The target is an HTH asnC-type domain-containing protein from Rhodobacterales. Its site sets an exposed β-strand beside a helix, posing a mixed chemical problem: a binder must satisfy backbone hydrogen bonds while accommodating oily, polar and charged side chains. All structures and binding effects here are computed, not measured.

Target sequence: MVKQQADEPQKQSVALDRLDQSILAALAEDGRISITDLAVRIGLSKSPTQARLRRLEKSGIIMGYRALLDPISLGLDHVAFVEVRLSDTREAALRAFNTAVQQVPEIEQAHMIASHFDYLLKVRTRNMAHYRQFLGDVISGLPHVASTSTYVAMEAVKEVMLPGLE

Starting nanobody: QVQLVESGGGLVQAGGSLRLSCGASGTISEFNELGWYRQASGKQRELVASITRGGTLKYADSVKGRFTISRDNAKNTVYLQMNSLKPEDTAVYYCKAYLEGEYTQHEYWGQGTQVTVSS

Structure prediction before any mutation:
Amino acid sequence: MVKQQADEPQKQSVALDRLDQSILAALAEDGRISITDLAVRIGLSKSPTQARLRRLEKSGIIMGYRALLDPISLGLDHVAFVEVRLSDTREAALRAFNTAVQQVPEIEQAHMIASHFDYLLKVRTRNMAHYRQFLGDVISGLPHVASTSTYVAMEAVKEVMLPGLE
Amino acid sequence: QVQLVESGGGLVQAGGSLRLSCGASGTISEFNELGWYRQASGKQRELVASITRGGTLKYADSVKGRFTISRDNAKNTVYLQMNSLKPEDTAVYYCKAYLEGEYTQHEYWGQGTQVTVSS
């Protein structure tokens, strides 16, 4: 048996049929959908719908449920994308940077980039003044930072977790 | 890509003086702020001195009267004159340049130069 995840059947917890995919699509749209409405939507009775839902939860495909919060209403409407170039890109330096980034709550996302810079950060703060201090105090103090270039987002046009679920 | 290169660090006796230099690629008169920061072992990086494009100066309280920041736009160099050095001034000293556009902000740091003040 070939054990590669992309090419072969994986552990039983990742085998998804059409009804499983419909459950995931419905939950991605409304995480508070009732079991009654979910069952109607996928064309099953409640009991087999619940069984499928529990299996998807136990398998870890459904990682949990969280409220979607509006950052603007919470006063967190300043988003900046930050290109970071490191002075040292050897494996130990990258691990040090990665570890330090995990400790910074204002960094919402961090990606290692194959480009003329090494990381792209998505940073969320209250406003420009907060960001400017954060850049100087926190980002610039991360391990091996040689330069940063900040691009302030004027508007969030589209933000989705998993595109294209039906 | 702006490059900053510090020089002038070293070992010095307490009471002595050092002059740090930071050479920049490009034209330093275009930066909104130029400055010196330091980081002692086990501590956070802190501002030592800065100078704005308009000539406004800022110094940490711990260095006022002893350190002087200056710049030479023709040489694309910023300086930190450090007098009456104390052991607590021991740190790695970093040059920083800050450039701000309408929707962009750029920070550039040098590699740092070690200053060690022995008692």

Numbering is sequential along each chain rather than by an antibody scheme. The binder's CDR3 loop pairs with the target strand from Ala146 to Val152 and reaches the helix spanning Met128 to Ser140. Every edit is in the binder and is made on the parent sequence, the best design so far.

## Positions 98 and 103

Problem: What does Tyr98→Leu/Tyr103→Thr do in CDR3?

Solution: It is predicted to destabilize the complex. In the parent sequence, Tyr98 hydrogen-bonds to target Arg132, while Tyr103 pairs with the Val152 backbone and touches Met154. The variant cannot be placed reliably, leaving its contacts unknown.

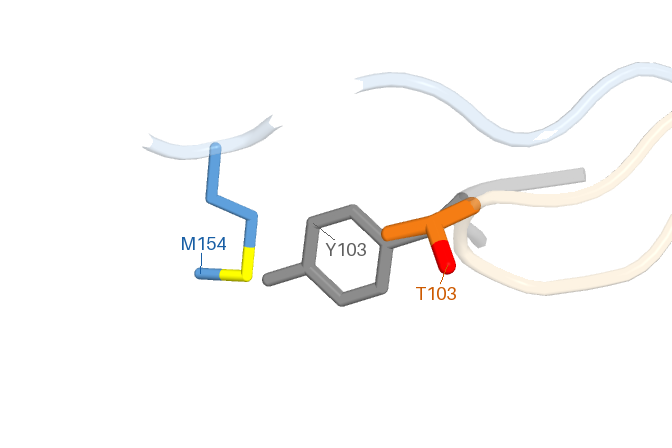
Tyr103→Thr near target Met154, with the old side chain gray, the new one orange and target residues blue. Each close-up shows one of several predicted models, with close polar atoms joined by dashes; the discussion ignores those that don't recur across predictions.

## Positions 101 and 105

Problem: How does Gly101→Arg/Gln105→Met, also in CDR3, fare?

Solution: This variant is predicted to bind far more tightly and becomes the parent sequence. Met105 keeps glutamine's contact with target Tyr131 and backbone bond to Thr150, and adds packing against Met128 and Thr150. A flexible, nonpolar chain probably suits this oily patch. Position 101 has no lasting contact either way, though its contribution cannot be excluded.

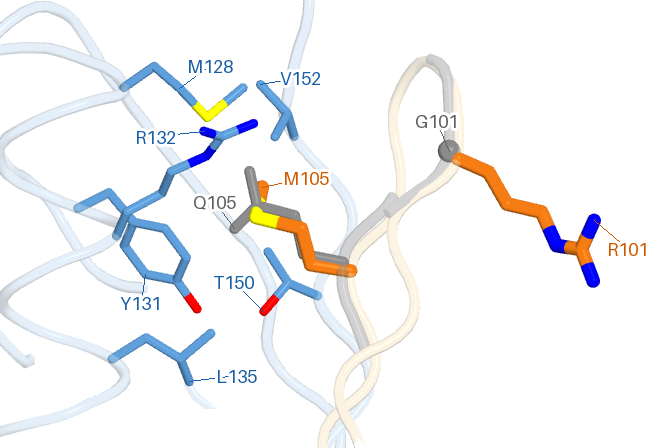
Gln105→Met/Gly101→Arg with target Met128, Tyr131 and Thr150.

## Positions 100 and 104

Problem: What follows from Glu100→Asp/Thr104→Leu in CDR3?

Solution: Weaker binding is predicted. The shorter Asp100 gives up glutamate's faint contact with target Arg132, while Leu104 rests against Tyr151 as threonine does. Binder Glu107 also loses touch with Leu135.

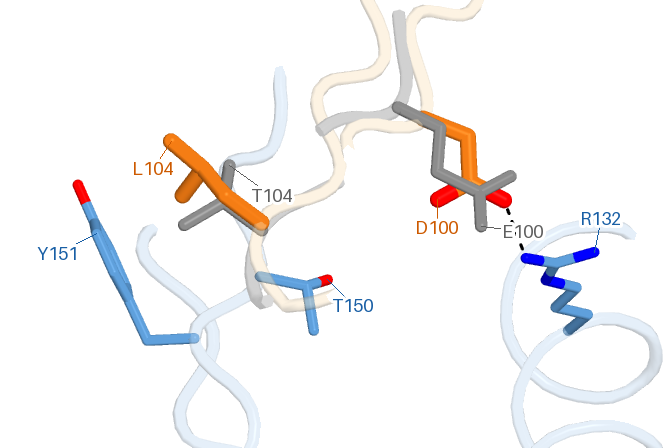
Thr104→Leu/Glu100→Asp with target Arg132 and Tyr151.

## Positions 52 and 108

Problem: What does Thr52→Ser/Tyr108→Trp, in CDR2 and CDR3 respectively, achieve?

Solution: It is predicted to stabilize the complex, and both edits are carried forward. Neither residue at 52 holds onto the target. Both rings at 108 lie against target Ser147, so the contacts leave the gain unexplained, although tryptophan may cover more surface.

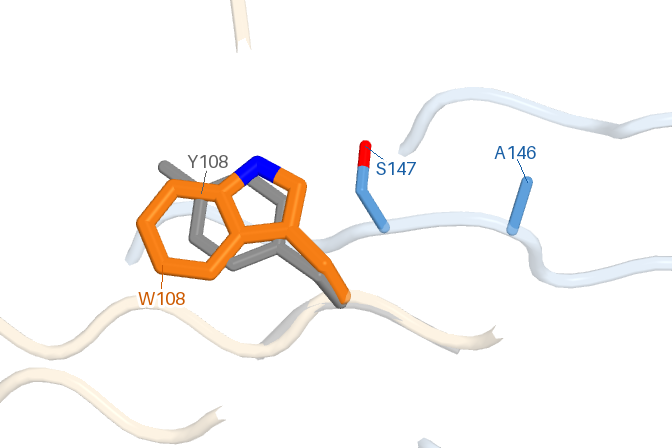
Tyr108→Trp beside target Ala146 and Ser147.

## Positions 98 and 106

Problem: How does CDR3 respond to Tyr98→Val/His106→Val?

Solution: The variant is predicted to bind much more weakly. Val106 still touches target Ser149 but cannot make histidine's hydrogen bond to it. Val98 loses tyrosine's light contacts with Arg132 and Leu135. Binder Met105 also trades its packing against Met128, Tyr131 and Thr150 for Arg132, suggesting a shifted loop.

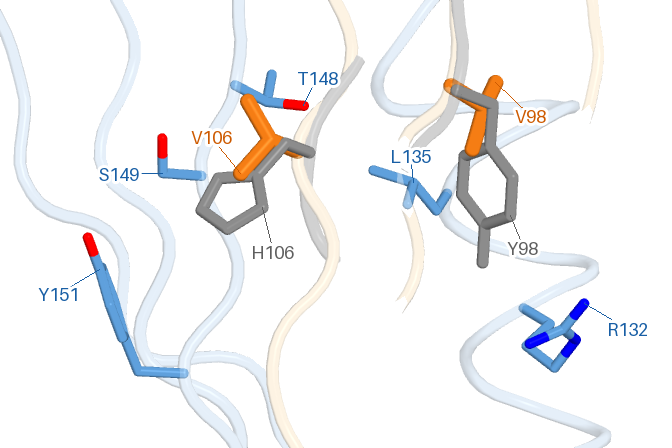
His106→Val/Tyr98→Val with target Arg132, Leu135 and Ser149.

## Positions 105 and 107

Problem: What happens with Met105→Asn/Glu107→Tyr?

Solution: A large destabilization is predicted, with no dependable binding geometry. In the parent sequence, both residues touch target Leu135, and Glu107 hydrogen-bonds to Ser140. Polar asparagine or bulky tyrosine could fit poorly against this helix.

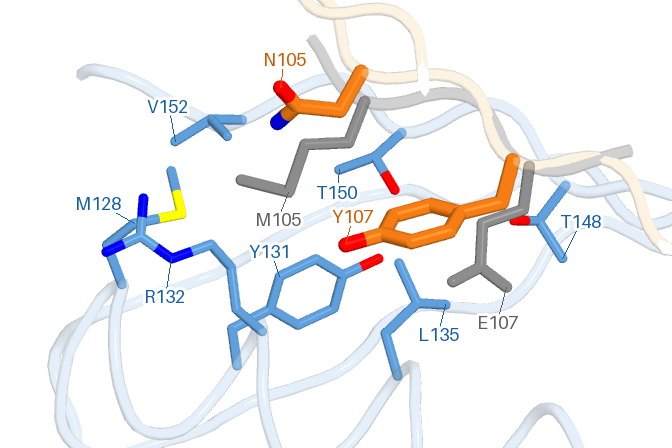
Met105→Asn/Glu107→Tyr with target Met128, Tyr131 and Leu135.

## Positions 103 and 107

Problem: What is the effect of Tyr103→Glu/Glu107→Asp?

Solution: It is predicted to destabilize the complex. Backbone bonds to target Val152 and Thr148 survive, but Glu103 loses tyrosine's packing against Val152 and Met154. Asp107, apparently too short, reaches neither Leu135 nor Ser140, and binder Met105 also leaves Leu135.

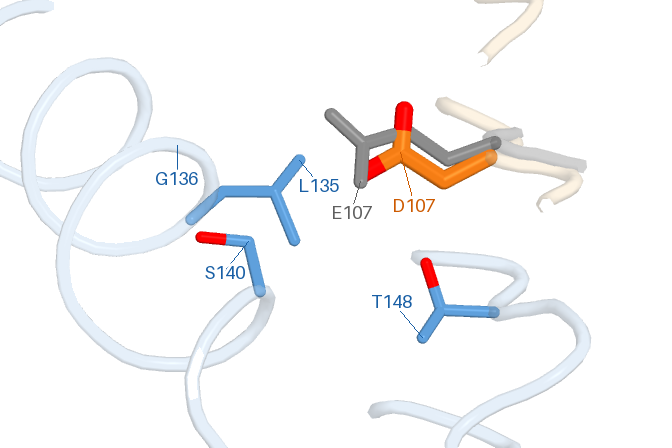
Glu107→Asp with target Leu135, Ser140 and Thr148.

## Positions 107 and 108

Problem: How does Glu107→Leu/Trp108→Tyr compare?

Solution: It is predicted to bind more weakly. Leu107 retains the contact with target Leu135 and the backbone bond to Thr148, but cannot hydrogen-bond to Ser140. Tyr108 still meets Ser147, with a smaller ring. Either edit could be responsible.

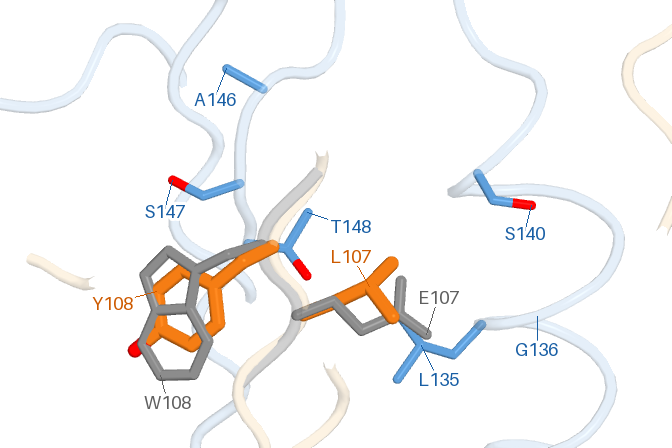
Glu107→Leu/Trp108→Tyr with target Leu135, Ser140 and Ser147.

## Positions 100 and 105

Problem: What comes of Glu100→Asp/Met105→Ser?

Solution: The prediction is a less stable complex. Asp100 loses the salt bridge that Glu100 now makes with target Arg132. Little Ser105 keeps the Thr150 backbone bond but none of methionine's packing against Met128, Tyr131, Leu135 and Thr150. Binder Tyr103 also loses its Val152 backbone bond and Met154 contact.

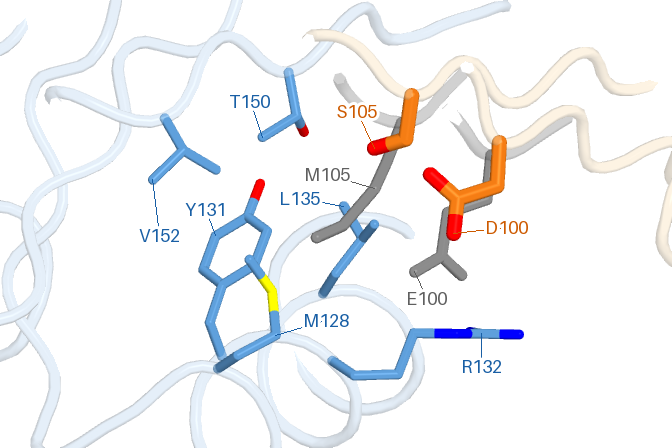
Met105→Ser/Glu100→Asp with target Met128, Tyr131, Arg132 and Leu135.

## Positions 98 and 103 again

Problem: Where does Tyr98→Gln/Tyr103→Met lead?

Solution: Predicted binding weakens. Met103 reproduces tyrosine's contacts with target Val152 and Met154, while Gln98 grazes Arg132 but no longer Leu135. The cost may be indirect, since binder Met105 loses Leu135 and Glu107 loses its bond to Ser140.

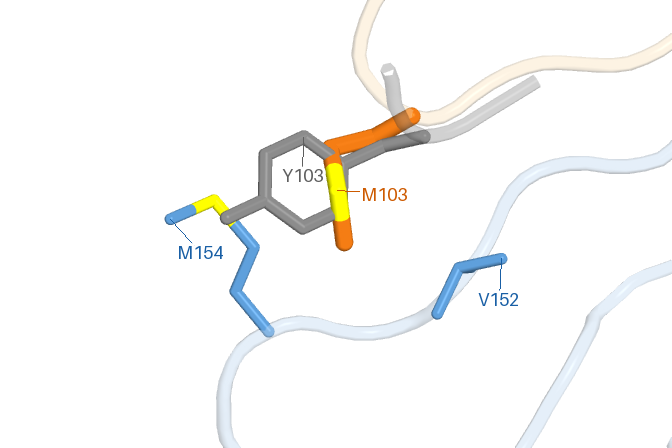
Tyr103→Met beside target Val152 and Met154.

## Positions 100 and 105 again

Problem: What does Glu100→Arg/Met105→Leu do?

Solution: It is predicted to destabilize the complex. Arg100 touches target Met128 but, being positive, cannot keep the salt bridge to Arg132, which pairs with binder Glu107 instead. Leu105 preserves methionine's contacts except Tyr131, perhaps because its branched chain has less reach.

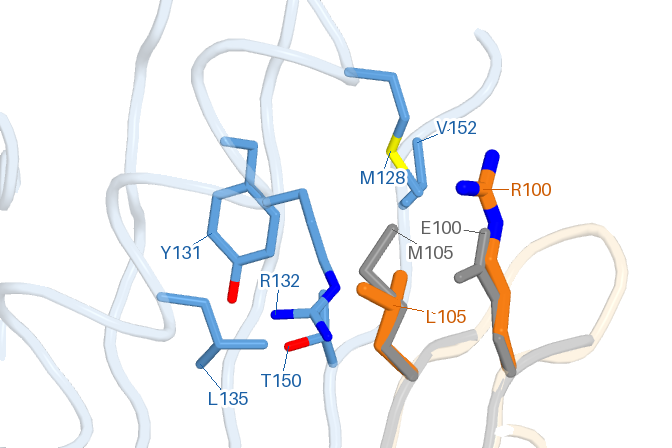
Met105→Leu/Glu100→Arg with target Met128, Tyr131 and Arg132.

## Another pairing at 100 and 105

Problem: How does Glu100→Trp/Met105→Leu behave?

Solution: Far weaker binding is predicted, and the binder's placement is uncertain. Only position 100 differs from the previous variant, so tryptophan appears less tolerable there than arginine. It cannot form a salt bridge with target Arg132, and its rigid bulk may crowd the loop.

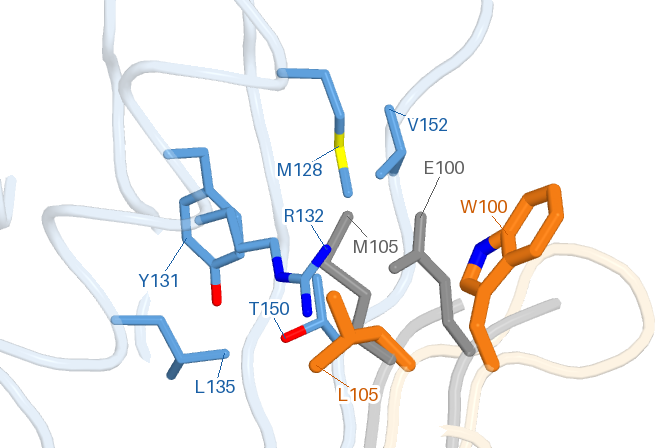
Met105→Leu/Glu100→Trp with target Met128, Tyr131 and Arg132.

## Positions 32 and 107

Problem: What results from Asn32→Thr/Glu107→Leu, in CDR1 and CDR3 respectively?

Solution: This variant is predicted to bind more tightly and becomes the parent sequence. Position 32 makes no persistent contact before or after. Leu107 keeps target Leu135 and Thr148, and rests against Ser140 in place of glutamate's hydrogen bond. Binder framework residue Trp109 gains a bond to the Ser140 backbone, and Glu100 settles against Arg132.

Leucine's earlier setback came alongside Trp108→Tyr, which suggests that losing tryptophan was costly, although Thr32 may also help here.

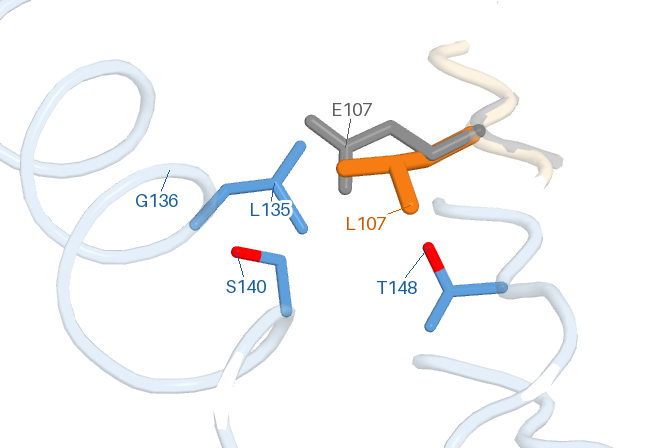
Glu107→Leu with target Leu135, Ser140 and Thr148.

## Positions 103 and 107 again

Problem: What does Tyr103→Leu/Leu107→Ser bring?

Solution: It is predicted to destabilize the complex. Leu103 keeps target Val152 and adds Met154, but Ser107 retains only the Thr148 backbone bond, losing Leu135 and Ser140. Binder Trp109 loses its Ser140 backbone bond too. Serine, like aspartate, seems too short for position 107.

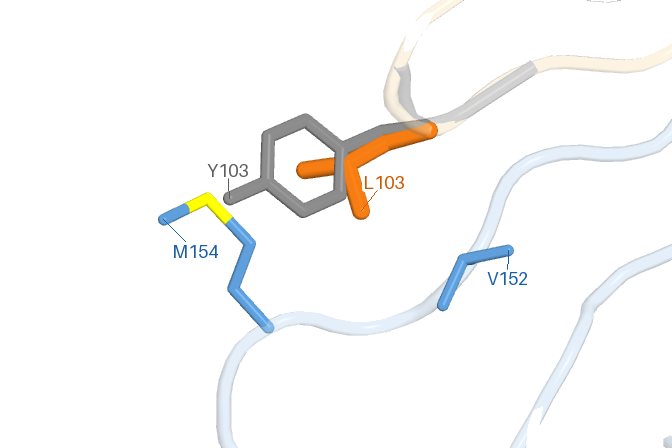
Tyr103→Leu beside target Val152 and Met154.

## Positions 104 and 105

Problem: How does Thr104→Ser/Met105→Ser turn out?

Solution: The variant is predicted to bind far more weakly. Ser104 still touches target Tyr151, but Ser105 again gives up all of methionine's packing, the likelier cause. Although binder Trp109 gains a hydrogen bond to Ser140, Tyr103 loses its Val152 backbone bond, and Glu100 and Leu107 lose packing against Arg132 and Ser140 respectively.

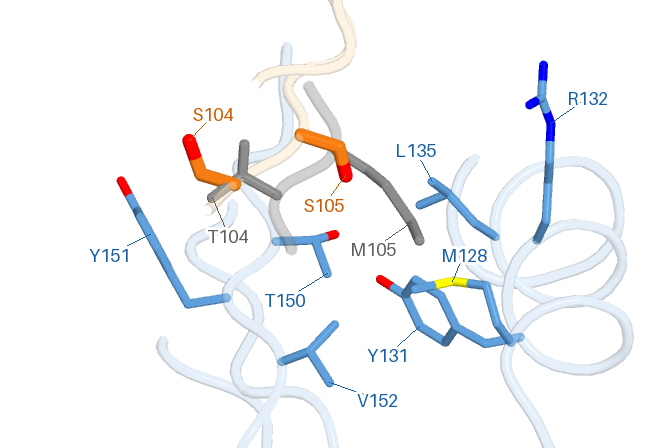
Met105→Ser/Thr104→Ser with target Met128, Tyr131, Leu135 and Tyr151.

## Positions 96 and 103

Problem: What happens with Lys96→Ser/Tyr103→Asp in CDR3?

Solution: It is predicted to destabilize the complex greatly. Ser96 loses lysine's glancing contacts with target Gly136 and Ser140. Asp103 keeps the Val152 backbone bond without tyrosine's packing. Target Arg132 abandons Glu100 for binder Glu33 and Tyr98, and Met105 loses Leu135. Even with a new Trp109 bond to Ser140, the rearrangement evidently does not compensate.

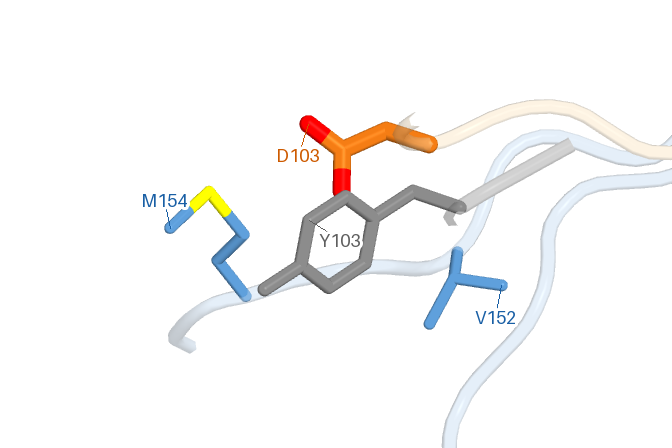
Tyr103→Asp beside target Val152 and Met154.

## What this target wants

The best design carries Asn32→Thr/Thr52→Ser/Gly101→Arg/Gln105→Met/Glu107→Leu/Tyr108→Trp. It is predicted to bind far more tightly than the start, with moderate confidence in the modelled interface.

Final nanobody: QVQLVESGGGLVQAGGSLRLSCGASGTISEFTELGWYRQASGKQRELVASISRGGTLKYADSVKGRFTISRDNAKNTVYLQMNSLKPEDTAVYYCKAYLEREYTMHLWWGQGTQVTVSS

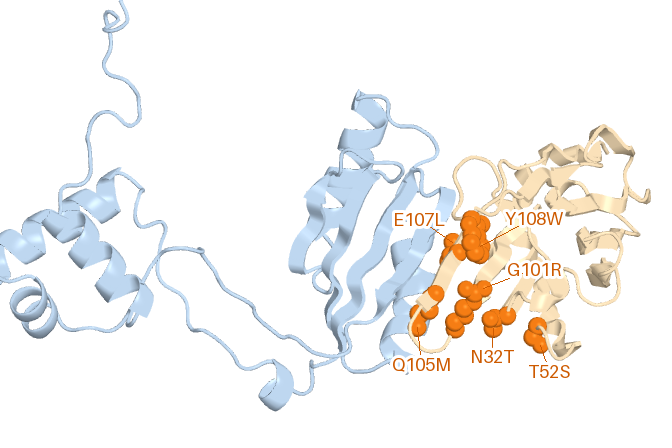
The final complex, with the target pale blue, the binder pale orange and side chains that differ from the start as orange spheres.

The predictions favor a binder strand whose positions 103, 105, 107 and 109 make backbone bonds to target Val152, Thr150, Thr148 and Ala146. Toward the helix, they favor long, nonpolar side chains: methionine at 105 against Met128, Tyr131 and Leu135, and leucine at 107 against Leu135 and Ser140. Glutamate at 100 supplies the charge and reach for target Arg132.

Along the strand, the favored design keeps Tyr103 against target Val152, Thr104 against Tyr151, His106 hydrogen-bonded to Ser149, Trp108 over Ser147, and Trp109 against Val145 and Ala146.

The predictions discourage short polar residues at 105 and 107, acids at 103, and replacing Glu100, Tyr98 or His106. Because the edits come in pairs, these preferences for individual positions remain inferences.